Q: The target is an HTH hxlR-type domain-containing protein from Archaea.

Target sequence: MPEPPMILDEKEYKEIEDAITKTEELGNRVRELFRDNSNEVLFASGSRIHDISWEVDAAVEALNVFASRWTIEILAALYIAGERRFNELRRLLVGISSRTLSDKLTTLRESGFINRIVVDGPPVKVTYNLTEHGARDGRLLSPLVAYVKVNNSSVIKSD

Starting binder: GPTLNDVYDTLVEILEALAAAEEPLPKDTIDAFDAKLIRFENELNFTKEQDIVVDAVQYILITGEASAKTLELLLADAKRYFYQ

Here is the predicted structure of the unmutated complex.
């Protein structure tokens, strides 16, 4: 069931569009730096080009971080809702089993995206939050989320 | 229906099994306890503190990761927040 769109005034909508545009400009600059520093490949024709395979592999590697089921949902929940307990996450992520959630949290913790926090209490409390690395990924993804929402009319400008 | 003492008894059973175990608990045992705790959550109205205690016990049940100190603290929490 689709949610009604978020309606922004002209100034707010422009701020979103400007953020997207600026992110695109910076992304283009990053790609230029990667290209300028890549190895050259010599073809039999005598032509030389930059080896694009490194950049393709890097893009795949970066996106694969989020590819397994539930991973982006857990990271998004912690980014948006902040520090949460295990059962709070389980209730938020409708349909996840306790075992799947535990396995994903373990993987994310071992990969450096989240912290596990134990406070002795009383009562003893176990929570998770994002590491600085995890939080940084969330901030870098926010312009992409904004673009997707603008592009699919989930965020629109008031007339 | 279930009572707070039923929850207390289950929490103690879980924590004592974890404290006594030389090996990880069998998967079916873990799953049965987890389902029982979820059933209590659905059938009772826990206070915030009760919910925190059950959450922590559920976590260590599934992961098997708890120090002897943490198990002792959770046993005290089970008594403090559930025993009638």

A: Every structure and change in binding described here is a computational prediction, not a measurement.

Q: With the starting binder as the baseline, what does E65M do in one of its loops?

A: It is predicted to be harmless. E65 forms salt bridges with the target's R109 and R116, while the neutral methionine only grazes R116. Those charge pairs appear dispensable here, but removing them brings no gain, so the baseline stays.

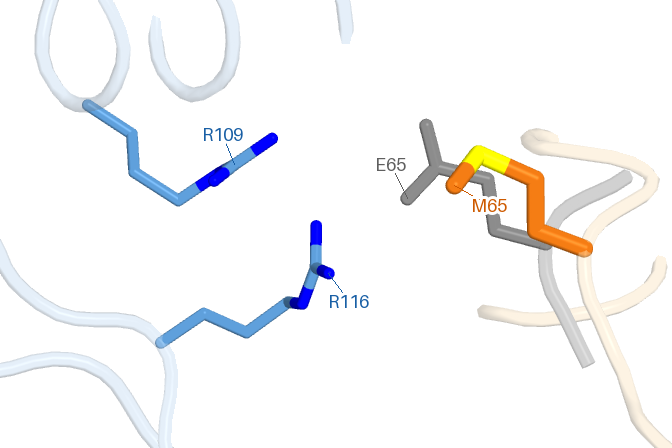
E65M is shown with target residues R109 and R116, with the old side chain in gray, the new one in orange and the target's residues in blue. Only one of the repeated predictions is pictured each time, with dashes for its possible hydrogen bonds; the text counts only contacts that most of the models share.

Q: What about D55Y, in the binder's helix 3?

A: Predicted affinity falls sharply, and the substitution is dropped. D55 lies against the target's R85, F86 and N87, forming a salt bridge with R85 and hydrogen bonds to the backbone of the other two. With tyrosine, the model cannot place the binder reliably. A bulky, neutral ring probably cannot stand in for a small carboxylate so close to the target's backbone.

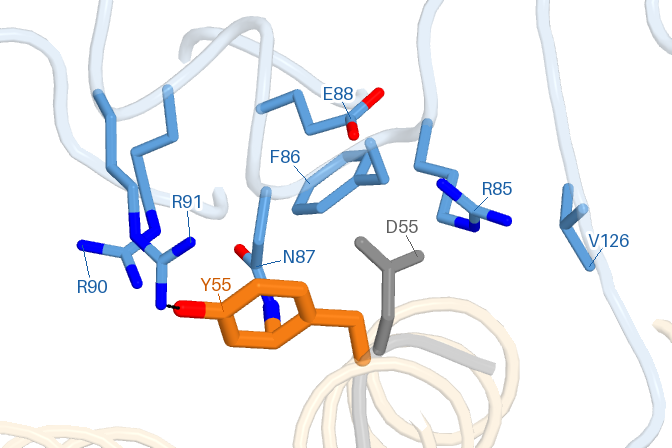
D55Y is shown among target residues including R85, F86 and N87.

Q: How does R80W, in helix 4, fare?

A: Predicted affinity is about the same, and the baseline is kept. The binder's R80 rests against the target's P122, whereas tryptophan finds no lasting contact. That suggests the original packing contributes little.

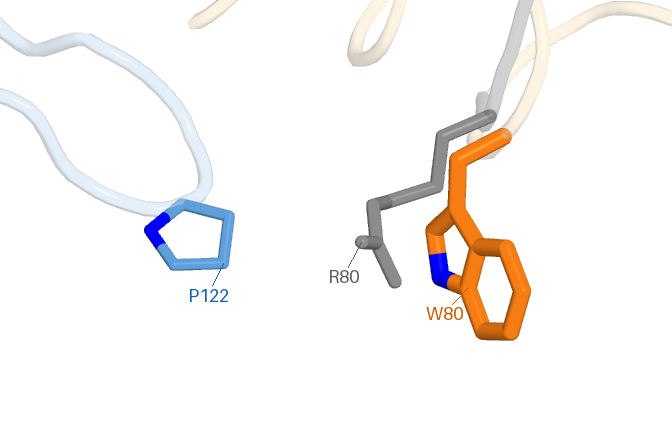
R80W is shown beside the target's P122.

Q: And R80K at the same position?

A: This too is predicted to be harmless, and it is not adopted. Lysine keeps the positive charge but only brushes the target's P122, so loosening that contact again has no evident cost.

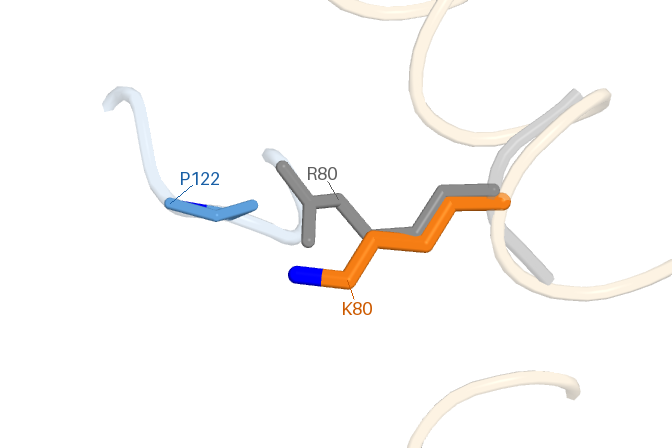
R80K appears with the target's P122.

Q: What happens with I52E, in helix 3?

A: The variant is predicted to bind far worse, so I52 stays. Isoleucine fits against the target's R85, P123 and K125. Glutamate still touches R85 and P123, and even adds a salt bridge to R85, but loses K125. The new charge pair apparently cannot replace a hydrophobic side chain nestled against proline and the carbon stems of arginine and lysine.

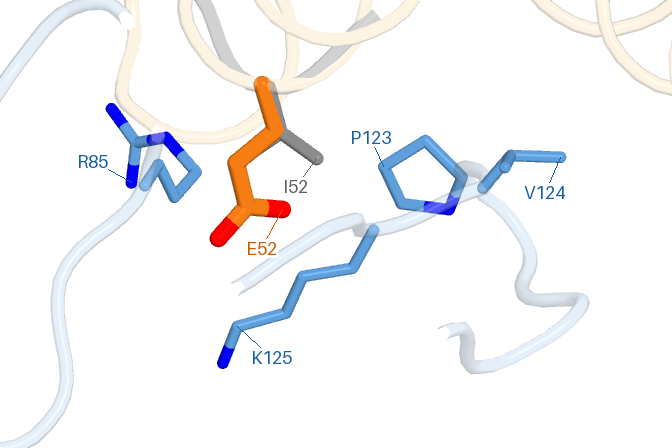
I52E is shown with the target's R85, P123, V124 and K125.

Q: What does the neighbouring substitution D51F do?

A: It is predicted to weaken binding greatly and is discarded. D51 makes salt bridges with the target's R85 and R91, while phenylalanine makes only glancing contact with R85. The binder's D55 also loses its hydrogen bond to the backbone of the target's N87. New hydrogen bonds to N87 from the binder's E41 and D55 do not seem to compensate, which suggests that this arginine pair needs an acidic partner.

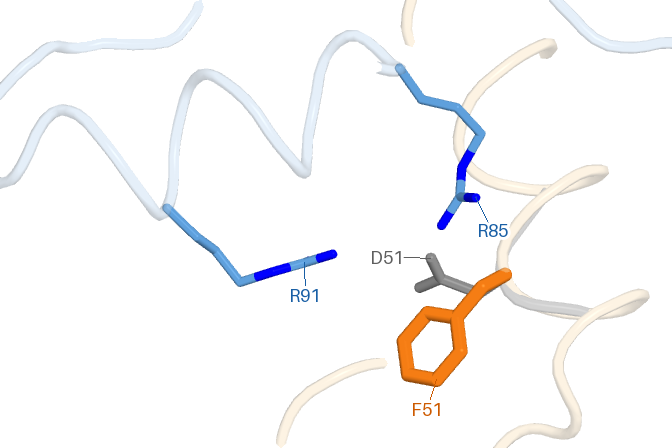
D51F is shown next to the target's R85 and R91.

Q: How about D55L?

A: By the model, this variant is much less likely to bind, and D55 is retained. As with tyrosine, no trustworthy bound arrangement emerges. Leucine is closer to aspartate in size, but its side chain can neither pair with the target's R85 nor accept hydrogen bonds from the backbone of F86 and N87. Together, the two variants point to the lost carboxylate as the likely cause.

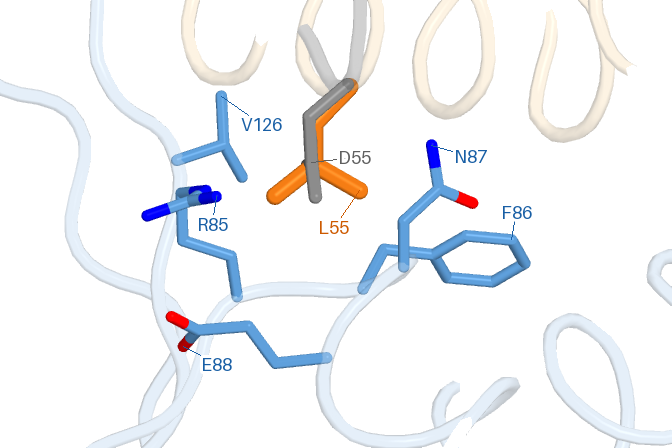
The D55L variant is laid onto the baseline's pose, near target residues including R85, F86 and N87.

Q: What is the result for I52M?

A: Predicted affinity falls, though less than with glutamate, and the baseline stands. Methionine touches the same target residues as isoleucine, R85, P123 and K125, so the contacts alone do not explain the loss. The branched, less flexible isoleucine may simply fit better than either replacement.

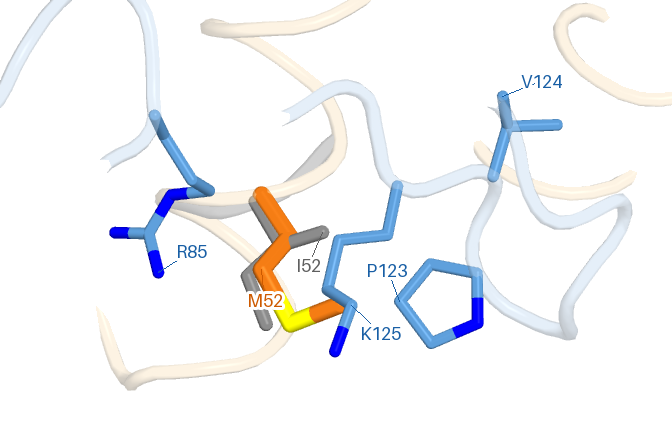
I52M appears among the target's R85, P123, V124 and K125.

Q: And L74F, in helix 4?

A: It is predicted to leave binding about the same and is not carried forward. Both side chains lean on the target's V124. Elsewhere, the binder's E41 gains packing with the target's R91, and the binder's Y81 gains packing and a backbone hydrogen bond with the target's P122. Meanwhile, the binder's A56, Y59 and L73 lose their packing with the target's V124, V126 and D120, respectively. These shifts may roughly cancel.

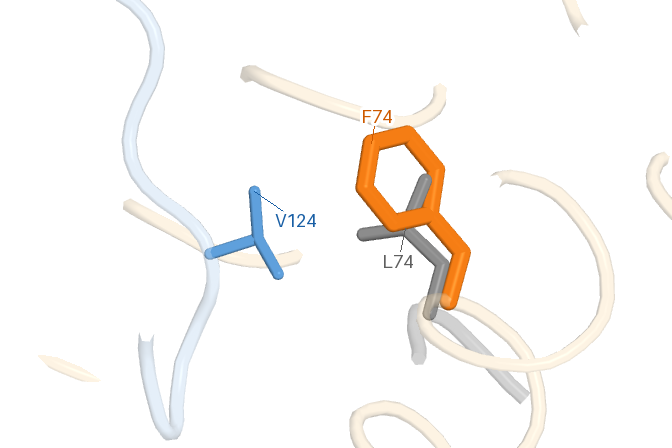
L74F is shown with the target's V124.

Q: What comes of A56V, in helix 3?

A: The variant is about as likely to bind, by the model, so alanine stays. A56 touches the target's V124, and the larger valine also reaches K125 and V126. However, the binder's Y59 loses contact with V126, and its E65 loses the salt bridge to the target's R116. There seems to be room for valine, but no net benefit.

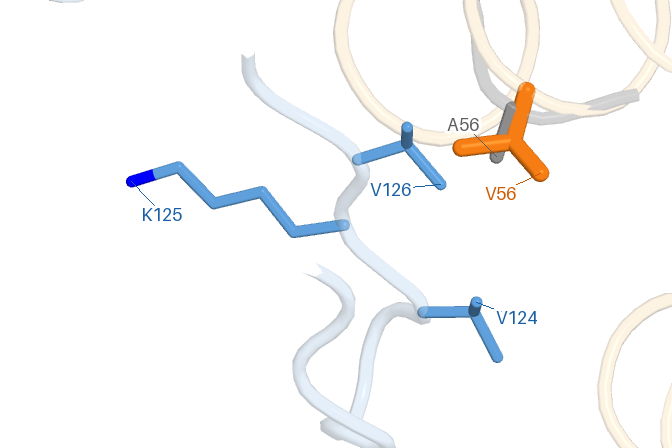
A56V is shown alongside the target's V124, K125 and V126.

Q: What does T10S do in helix 1?

A: Predicted affinity holds steady, and the baseline is unchanged. Neither threonine nor serine makes a persistent contact with the target, which fits a conservative change away from the interface.

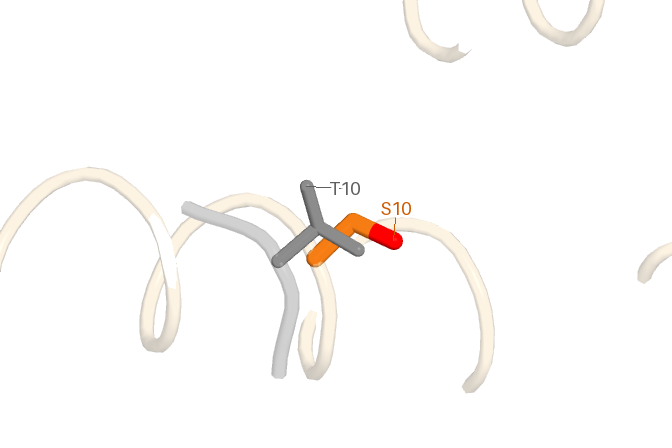
T10S is shown with no target residue close enough to be drawn.

Q: How does R80Y compare with the baseline?

A: It is predicted to be harmless, with no gain to carry forward. Tyrosine gives up arginine's contact with the target's P122 and settles on nothing else. With tryptophan and lysine also tolerated, binder position 80 looks peripheral.

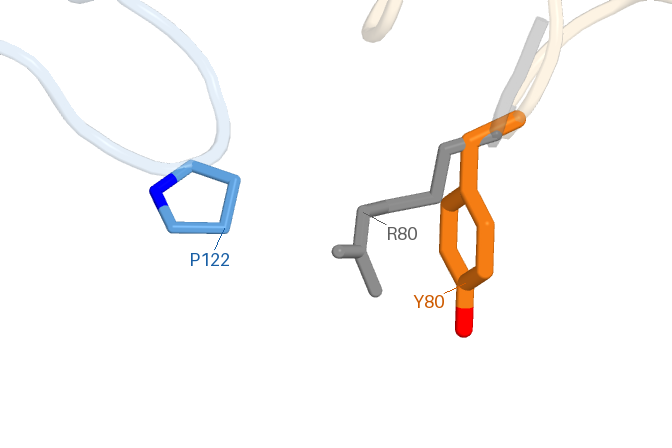
R80Y is shown near the target's P122.

Q: What about Y59K, in helix 3?

A: This substitution is predicted to be very harmful and is set aside. Y59 hydrogen-bonds to the target's R116 and lies against both R116 and V126. With lysine, the binder's placement becomes uncertain. A plausible reason is that lysine puts a positive charge beside the positive R116 while taking away its hydrogen-bond partner.

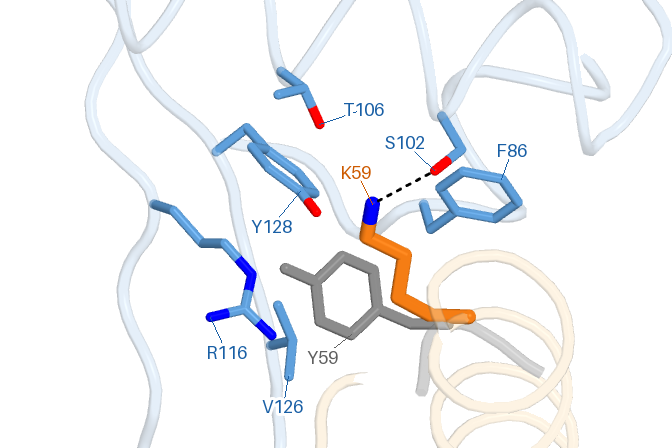
Y59K is shown among target residues including R116, V126 and Y128.

Q: And E41M, in helix 2?

A: The variant is predicted to bind about as well as the baseline, which stays. E41 forms salt bridges with the target's R90 and R91, while methionine rests against the target's N87 instead. Either those bridges add little or the new packing offsets their loss. Compared with D51F, this suggests that similar-looking salt bridges can differ greatly in value.

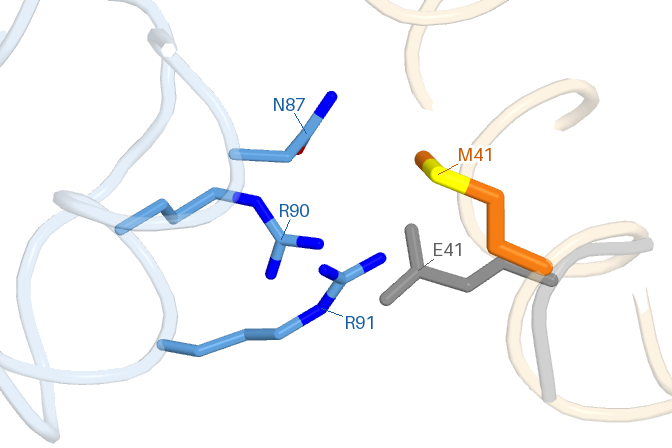
E41M appears with the target's N87, R90 and R91.

Q: What happens with Q58T, in helix 3?

A: It is predicted to strengthen binding, and this variant becomes the baseline. Q58 hydrogen-bonds to the target's N87, whereas threonine sits against the target's F86. The binder's E41 also gains packing with the target's R91. Threonine is short and branched, with a methyl group suited to an aromatic neighbour, and that contact may be worth more than a hydrogen bond from a flexible glutamine.

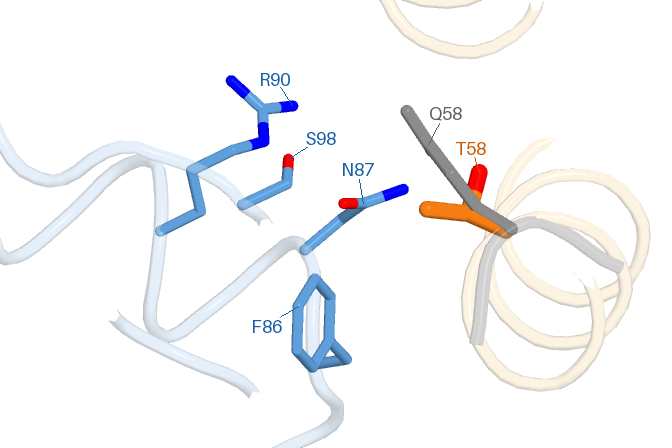
Q58T is shown with the target's F86, N87, R90 and S98.

Q: On top of Q58T, what does Y59D do?

A: Predicted affinity rises, making this the new baseline. Aspartate replaces tyrosine's hydrogen bond and packing at the target's R116 with a salt bridge. It keeps contact with the target's V126 and adds packing and a hydrogen bond with Y128.

Nearby, the binder's I62 now touches the target's F86. The binder's E65 pairs with the target's R109, as it does in the starting design, and gains a hydrogen bond from its backbone to R116. The binder's E41 loses its packing with the target's R91. Since lysine and aspartate both remove the ring, charge probably explains their opposite outcomes, although only the aspartate variant also carries Q58T.

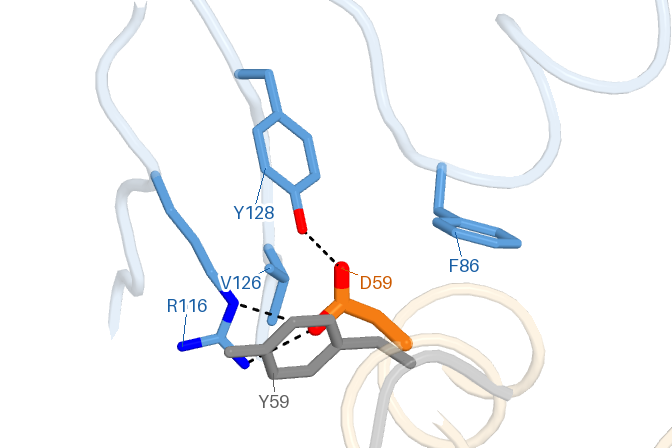
Y59D is shown with the target's F86, R116, V126 and Y128.

Q: Which design is best overall?

A: Q58T+Y59D, which is predicted to bind far better than the starting binder and has a confidently modelled interface.

Its sequence is: GPTLNDVYDTLVEILEALAAAEEPLPKDTIDAFDAKLIRFENELNFTKEQDIVVDAVTDILITGEASAKTLELLLADAKRYFYQ

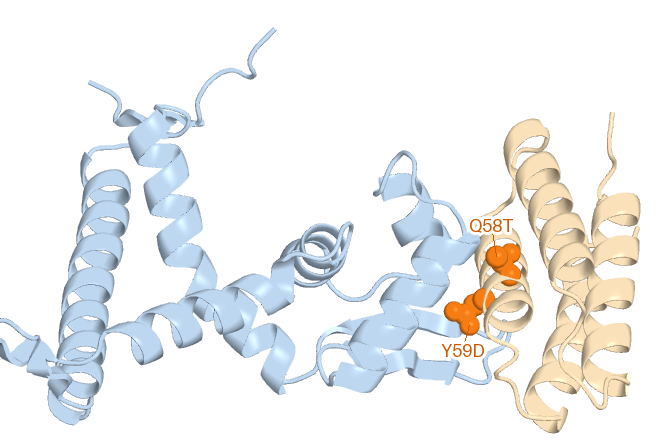
The whole complex is shown with the target in pale blue, the binder in pale orange and the Q58T+Y59D side chains as orange spheres.

Q: What does this target want from a binder?

A: The predictions favor a binder whose helix 3 offers short acidic side chains to the target's arginines. D51 pairs with R85 and R91, D55 engages R85 and the backbone of F86 and N87, and D59 meets R116 and Y128. Between these, they favor compact, branched side chains, with I52 against the target's R85, P123 and K125, and T58 against its F86.

Binder positions 10, 41, 56, 65, 74 and 80 tolerate the substitutions tried, with no predicted gain. By the model, the things to avoid are hydrophobic or aromatic replacements for D51 and D55, glutamate or methionine in place of I52, and a positive charge at position 59.